Reviewing a minibinder against a SiaC family regulatory phosphoprotein

The starting design is a 90-residue helical minibinder that lays its first helix against a SiaC family regulatory phosphoprotein from Cytophagales. All structures and outcomes here come from computation, and none is measured.

Target sequence, possibly one domain of the protein: MKILYLEATQDTPKVMLNKKEGVFEISGRSILEDTESFYNPVMEWLEQYRQEPSPTTLFSFKFKYFNSSTSKIIYNIFDVLKDIPGIQVEWCYHKDDDDILEAGQEFEEELEMKFLYKEI

Starting binder: NNNRIVYSFRFLMFVIKILRQQFEMLKEEYKDVDSEEAKEMMEEFLKELEELENAEESPELQEQLDDLEEFYIEILRLLRKKQAEQQAQQ

Backbone model:
């Protein structure tokens, strides 16, 4: 599979999806208005990946902030991930950022998944 | 429709919480936000409110949406006041 790398901007997160090296990360801010156009390549990559996934997948989410439209995209990402054998989601939050920690808990409960939480 | 995701009431309340935080942030920062950026944010807010109104018909959800609509109107008032003050200084 080709690597999907999107460099972070002030309004969009960094995306690094590399099957060969086993790196799966979305990090930064997601406050753009046209979230579907930005995340479509991510969704397409993940749909291809789940057809022949690695035996284990550690997927790291390191959001600093995200808007309401992004929350629905994140739900869709998790909906794809939850059916991947060997998936483990790592939800990262900064110390004292109760909102990001609570957001992870809301996704965990809504998708009936289990996350590893990592203070960063 | 098979393409529609049906969110739980709890998840819709979570989305509303995020949207309220966006309203609060703009209310706190509106004096410093560029006029065009603020307009784009308000257009997105209205779009999100409309999508939430269409997602579920419950009195509890509608009460939360009514509160957000009042908040939206308050922010519009603050932005219009800022614009009027800037024009008066020119």
């Amino acid at each position: 599979m080709k690597i999907l790398y999107l460099e972070a901007t002030q309004d969009t997160p960094k995306v690094m999806l590399n099957k060969k090296e086993g790196v799966f990360e979305i990090s930064g801010r997601s406050i753009l208005e046209d979230t579907e156009s930005f995340y479509n390549p991510v969704m397409e990559w993940l749909e291809q990946y789940r057809q022949e996934p690695s035996p284990t997948t550690l997927f790291s989410f390191k959001f600093k902030y995200f808007n309401s439209s992004t929350s629905k995209i994140i739900y869709n990402i998790f909906d794809v991930l939850k059916d991947i054998p060997g998936i483990q989601v790592e939800w990262c939050y900064h110390k004292d950022d109760d909102d990001i920690l609570e957001a992870g808990q809301e996704f965990e409960e809504e998708l009936e998944m289990k996350f590893l939480y990592k203070e960063i | 429709n098979n393409n529609r995701i049906v969110y739980s009431f709890r998840f819709l309340m979570f989305v509303i919480k995020i949207l309220r935080q966006q309203f609060e942030m703009l209310k706190e920062e509106y004096k410093d936000v560029d006029s065009e950026e603020a307009k784009e944010m308000m257009e997105e807010f209205l779009k999100e409110l409309e999508e939430l109104e269409n997602a579920e018909e419950s009195p509890e959800l509608q009460e939360q949406l009514d509160d957000l609509e009042e908040f939206y109107i308050e922010i519009l008032r603050l932005l219009r006041k800022k614009q009027a003050e800037q024009q008066a200084q020119q």

In the binder's opening loop, Ile5 and Tyr7 rest on target Tyr75, and Ser8 hydrogen-bonds to target Glu110. Along its first helix, Phe11 and Phe14 cover a patch around target Phe107, Arg10 and Lys17 pair with target glutamates, and Ile18, Leu19, Gln22 and Met25 follow the target from Tyr65 to Ser68. From its second helix, Glu48 and Glu51 pair with target Lys72.

Each step changes the running best, initially this design. Residues belong to the binder unless marked as the target's.

1. Combining p.Tyr7Glu, p.Phe14Asn and p.Gln22Thr is predicted to be very harmful. No reliable pose emerges. Phe14 had covered target Phe66, Ala103 and Phe107, so a small polar residue may leave that surface bare, though the other changes could matter as much.

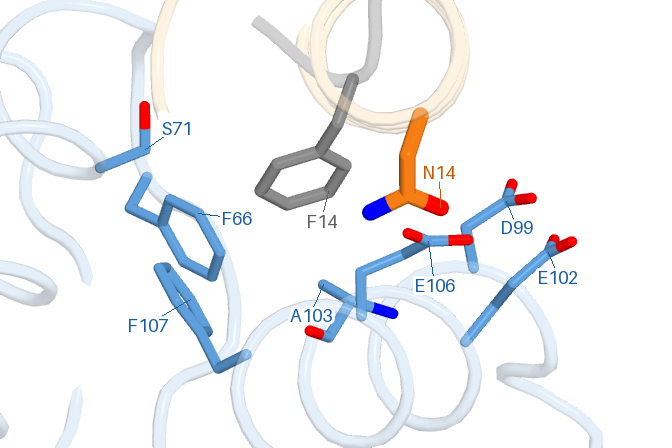
The change p.Phe14Asn near target Phe66, Ala103 and Phe107, with the old side chain gray, the new one orange and target residues blue. Only one of the repeated predictions is pictured each time, with dashes for its possible hydrogen bonds; the discussion ignores those that don't recur across predictions.

2. The pair p.Gln22Thr and p.Met25Gly is predicted to weaken binding. Thr22 hydrogen-bonds to target Tyr65 but gives up glutamine's contacts with target Asn67 and Ser68. Glycine has no side chain to replace methionine against target Tyr65.

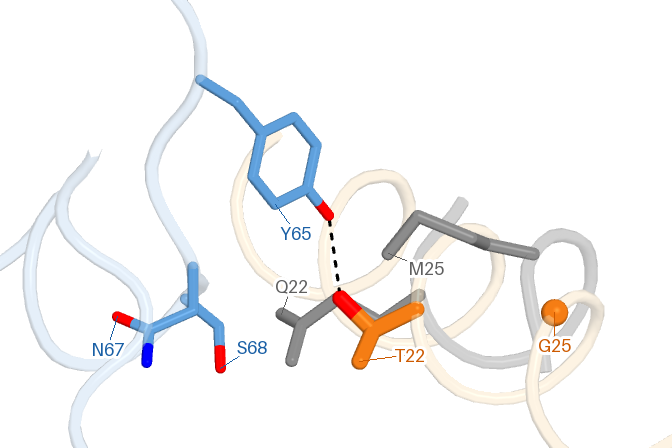
The changes p.Gln22Thr and p.Met25Gly beside target Tyr65, Asn67 and Ser68.

3. With p.Tyr7Met, p.Ser8Lys and p.Glu40His, the design is predicted to bind far more weakly. Its placement is uncertain. Any relief of repulsion between Glu40 and target Glu33 seems outweighed, perhaps by disturbing the loop's hold on target Tyr75 and Glu110.

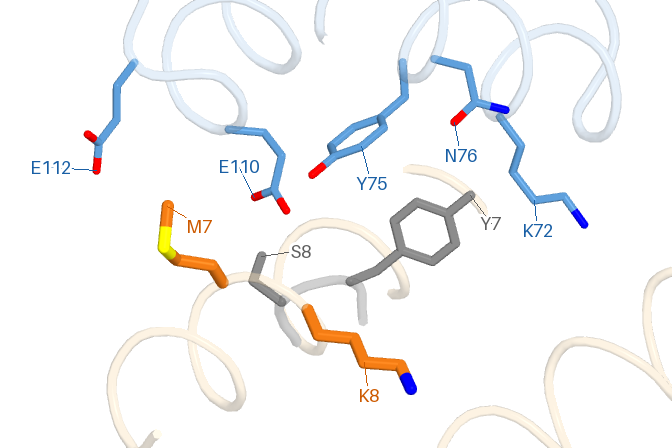
The changes p.Tyr7Met and p.Ser8Lys, overlaid on the earlier pose near target Tyr75 and Glu110.

4. Together, p.Ile5Lys, p.Tyr7Arg and p.Glu48Asp are expected to hurt badly. There is no dependable model to inspect. Both loop residues that lay on target Tyr75 become charged, and the shorter Asp48 may fall short of target Ser68 and Lys72.

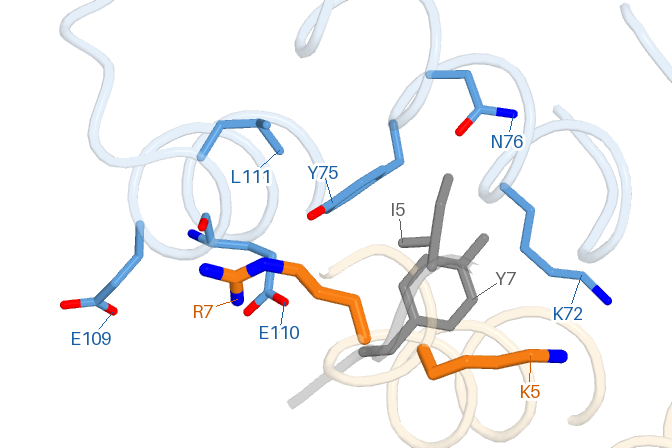
The changes p.Ile5Lys and p.Tyr7Arg, overlaid on the earlier pose near target Lys72, Tyr75 and Asn76.

5. Introducing p.Gln21Lys and p.Ile73Asn is predicted to strengthen binding, and both are carried forward. Gln21 only grazed target Asp99, whereas lysine lies against it and forms a salt bridge. Position 73 has no stable target contact before or after, so the new charge pair is the likelier cause, though it is not tested alone.

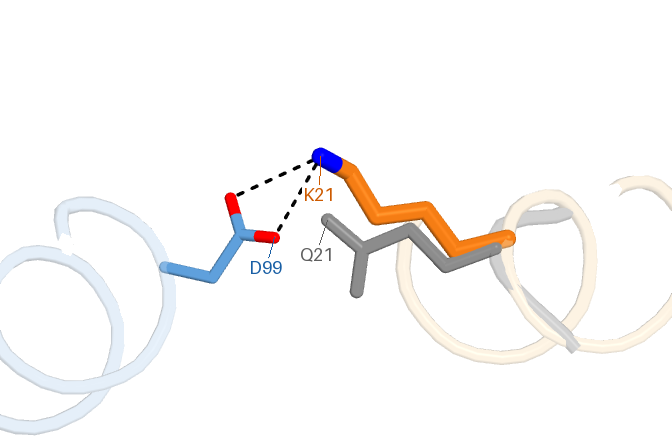
The change p.Gln21Lys beside target Asp99.

6. The set p.Tyr7Glu, p.Val15Lys and p.Met25Phe is predicted to be harmful. Glu7 loses tyrosine's packing against target Lys72 and Tyr75, Phe25 leaves target Tyr65, and Lys15 only brushes the surface, as valine did. Third-helix contacts appear with target Ser68 and Glu33 but apparently do not compensate.

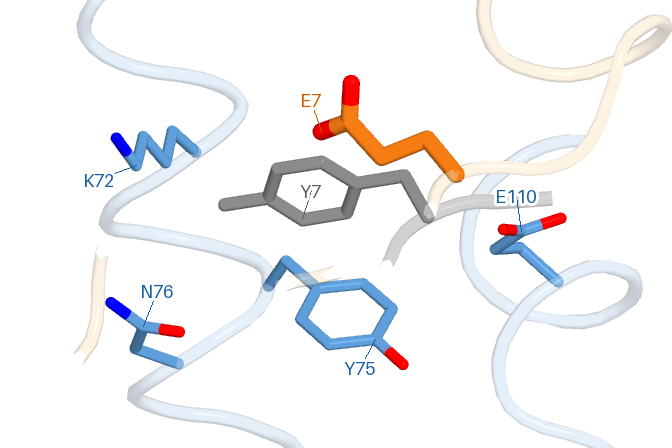
The change p.Tyr7Glu near target Lys72, Tyr75 and Glu110.

7. With p.Ile18Ala, p.Gln22Asp and p.Glu48Lys, the design is predicted to bind more tightly and becomes the running best. Asp22 keeps glutamine's contacts and adds a hydrogen bond to target Tyr65. Ala18 touches less, and the salt bridges from positions 48 and 51 disappear, while Phe11 and Val15 settle against target Lys72 and Tyr7 bonds to target Asn76. The gain may reflect this wider rearrangement.

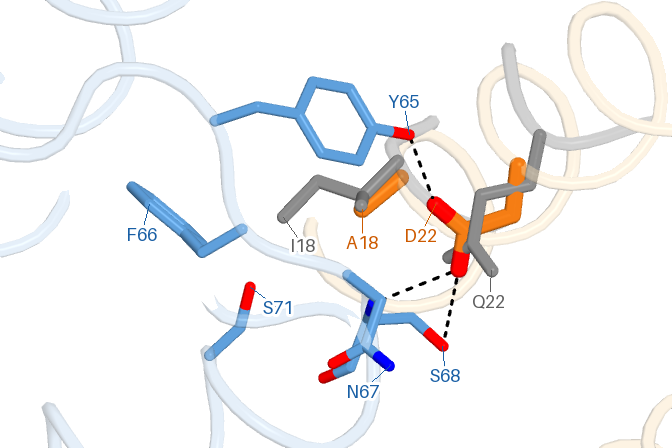
The changes p.Ile18Ala and p.Gln22Asp along target Tyr65 to Ser68.

8. Applying p.Tyr7Gln, p.Phe11Gln and p.Phe14Leu is predicted to weaken binding greatly. The binder cannot be placed reliably. The aromatic rings that spanned the target from Tyr75 to Ala103 are gone, which probably removes much of the buried surface.

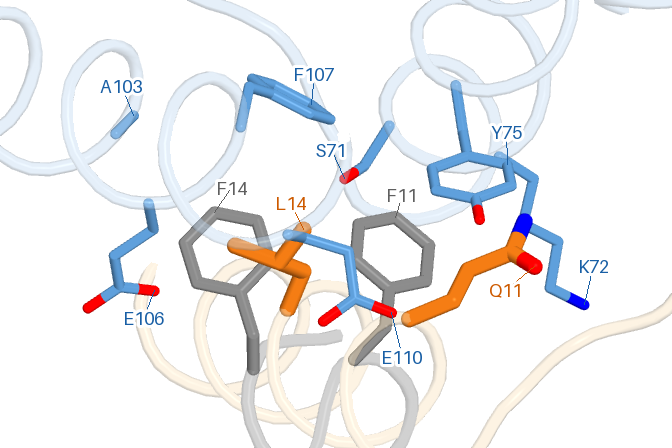
The changes p.Phe11Gln and p.Phe14Leu near target Tyr75, Ala103 and Phe107.

9. The changes p.Phe11Asn and p.Val15Tyr are expected to hurt severely. Without a trustworthy pose, the cause is conjecture: asparagine may fail to fill the space between target Tyr75 and Phe107, and tyrosine may crowd target Ser68 and Lys72.

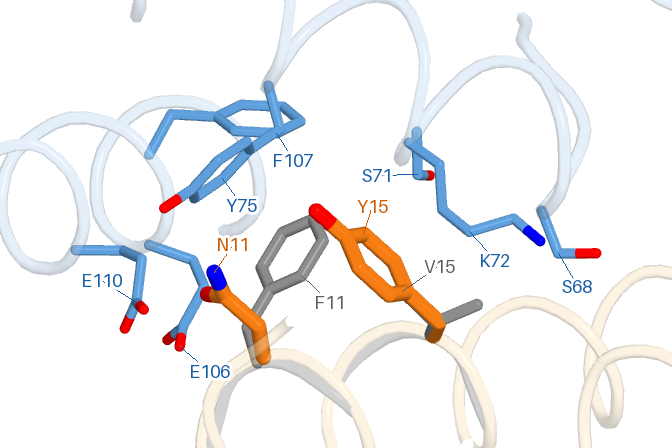
The changes p.Phe11Asn and p.Val15Tyr, overlaid on the earlier pose near target Lys72, Tyr75 and Phe107.

10. A variant carrying p.Val15Tyr, p.Ala18Ser and p.Asp22Val is predicted to bind much more weakly. No convincing complex forms in the model. Valine's side chain cannot hydrogen-bond to target Tyr65 or the target Ser68 backbone, and bulk at position 15 is again a suspect.

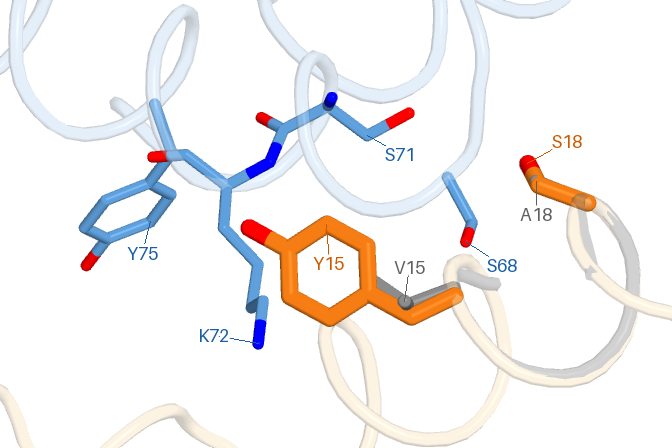
The changes p.Val15Tyr and p.Ala18Ser, overlaid on the earlier pose near target Ser68, Ser71 and Lys72.

11. Combining p.Phe14Lys, p.Lys21His and p.Asp22Tyr is predicted to be very harmful. The pose is unresolved. Plausible costs include a charge over target Ala103, a mostly neutral histidine facing target Asp99, and a large ring where aspartate fitted.

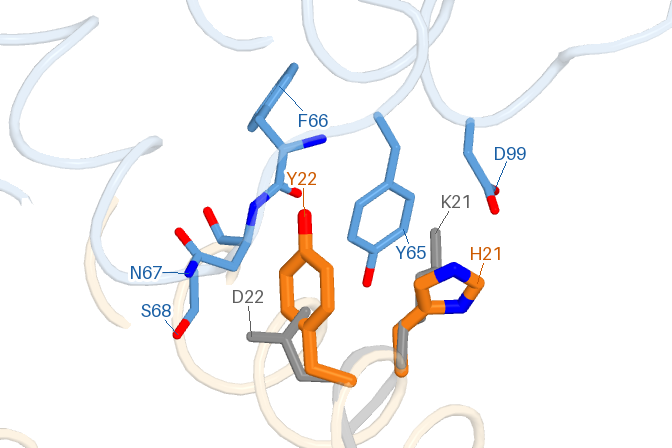
The changes p.Lys21His and p.Asp22Tyr, overlaid on the earlier pose near target Tyr65, Asn67 and Asp99.

12. Together, p.Arg10Glu, p.Phe11Ile and p.Leu19Asn are predicted to weaken binding sharply. New contacts cannot be assigned with confidence. Arg10 had paired with target Glu106 and Glu109, which would probably repel glutamate, and nonpolar packing at positions 11 and 19 may also suffer.

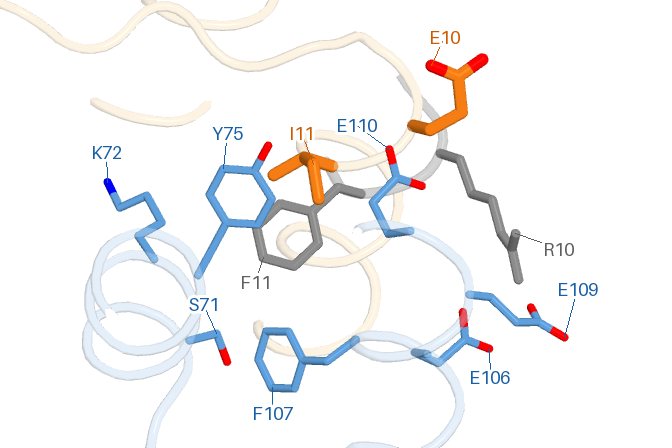
The changes p.Arg10Glu and p.Phe11Ile near target Tyr75, Glu106 and Glu109.

13. The set p.Ile5Thr, p.Ala18Ile and p.Asp66Glu is expected to help, and all are kept. The restored Ile18 again reaches target Phe66 and Asn67, while Phe14 regains target Phe107 and Lys17 regains target Glu102. Position 5 shifts from target Asn76 to target Tyr75, and position 66 loses its salt bridge to target Lys72. Fuller packing along the first helix may explain the gain, but no change is isolated.

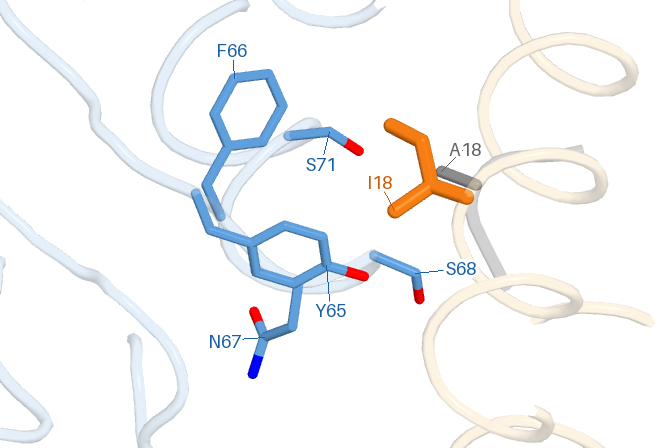
The change p.Ala18Ile beside target Phe66, Asn67 and Ser68.

14. With p.Ser8Leu and p.Asp22Ala, the design is predicted to bind more weakly. Leu8 loses the hydrogen bond to target Glu110, and Ala22 loses those to target Tyr65 and the target Ser68 backbone. Tyr7 gains hydrogen bonds, seemingly without making up the difference.

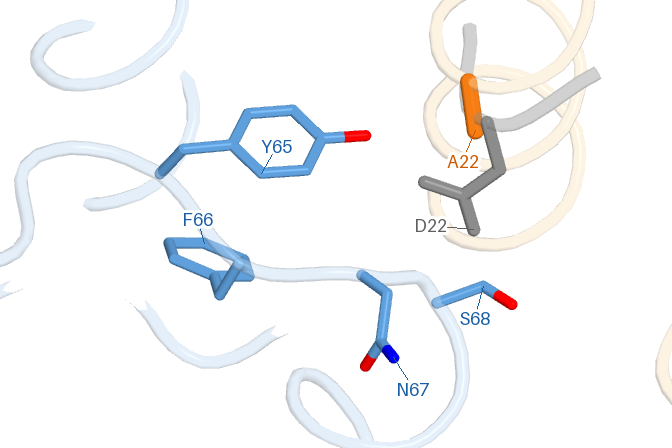
The change p.Asp22Ala beside target Tyr65, Asn67 and Ser68.

15. The pair p.Arg10Phe and p.Arg77Lys is predicted to be harmful. Phe10 gives up the salt bridges to target Glu106 and Glu109. Lys77 lets go of target Glu33, but Arg80 takes over that pairing, which suggests position 10 is the greater loss.

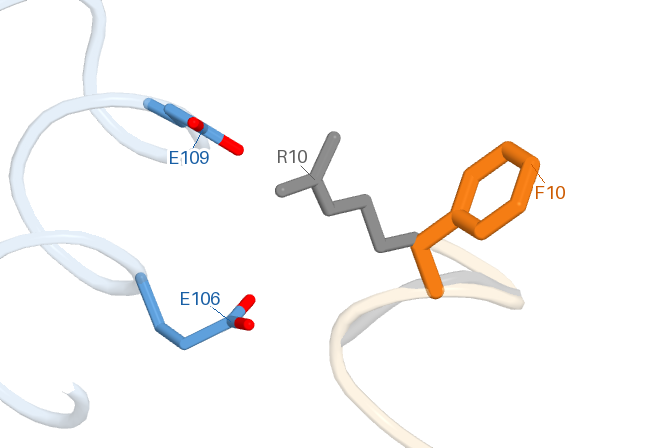
The change p.Arg10Phe near target Glu106 and Glu109.

16. On its own, p.Asp22Asn is predicted to strengthen binding, giving a new running best. Asparagine keeps aspartate's contacts and adds a hydrogen bond to the target Phe66 backbone, probably because its amide can donate where a carboxylate cannot. Elsewhere, Tyr7 gains bonds to target Lys72 and Asn76, while Ile18 loses some packing.

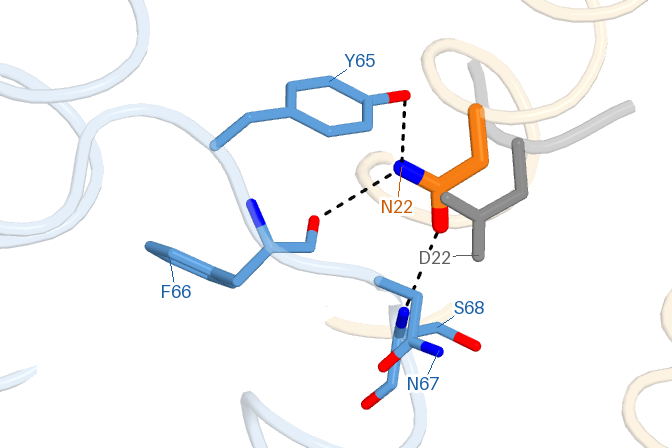
The change p.Asp22Asn along target Tyr65, Phe66, Asn67 and Ser68.

17. Introducing p.Val15Ser and p.Glu69Tyr is expected to hurt greatly. The model offers no reliable placement. Glu69 had hydrogen-bonded to target Ser68 and the target Ser69 backbone and paired with target Lys72, a network that bulky, uncharged tyrosine is unlikely to preserve. Serine also offers less nonpolar surface than Val15.

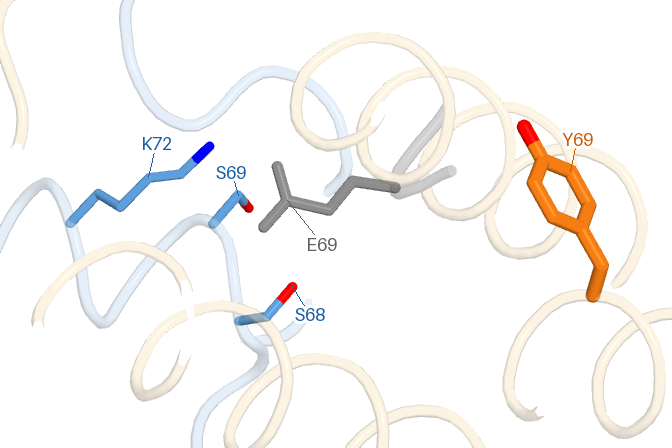
The change p.Glu69Tyr, overlaid on the earlier pose near target Ser68, Ser69 and Lys72.

18. A variant with p.Val15Glu, p.Glu69His and p.Arg77Asn is predicted to bind far more weakly. His69 keeps target Ser68 but loses target Ser69 and Lys72, and Asn77 no longer reaches target Glu33. Glu15 trades packing for a hydrogen bond to target Ser71. The lost salt bridges and packing probably outweigh that bond.

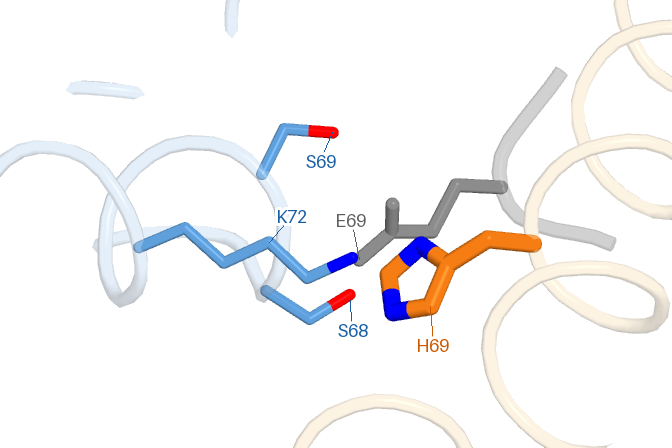
The change p.Glu69His near target Ser68, Ser69 and Lys72.

The best design overall comes from step 16 and is predicted to bind far more tightly than the start, with a confidently modelled interface. It carries p.Ile5Thr, p.Gln21Lys, p.Gln22Asn, p.Glu48Lys, p.Asp66Glu and p.Ile73Asn.

Final binder: NNNRTVYSFRFLMFVIKILRKNFEMLKEEYKDVDSEEAKEMMEEFLKKLEELENAEESPELQEQLEDLEEFYNEILRLLRKKQAEQQAQQ

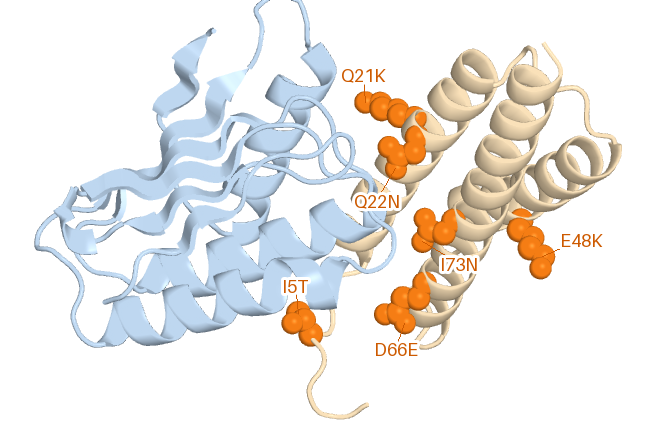
The final complex, with the target pale blue, the binder pale orange and side chains that differ from the start as orange spheres.

Against this target, the predictions favor an aromatic core with a charged rim. Tyr7, Phe11 and Phe14 cover target Tyr75, Ala103 and Phe107, while nonpolar Val15, Ile18 and Leu19 surround target Ser68. Positive side chains at 10, 17 and 21 meet the target's acidic stretch from Asp99 to Glu110, where Ser8 adds a hydroxyl. On the third helix, they favor glutamate at 69 for target Ser68, Ser69 and Lys72, and arginine at 77 for target Glu33.

The clearest preference is at position 22, for a short amide that bonds to the target's backbone. Asparagine over aspartate is the only comparison made in isolation, so the other preferences rest on grouped changes and modelled contacts. Those predictions argue against stripping the aromatic rings, placing bulk or charge at 15, putting nonpolar residues at 8 or 22, and removing the charges at 10 and 69.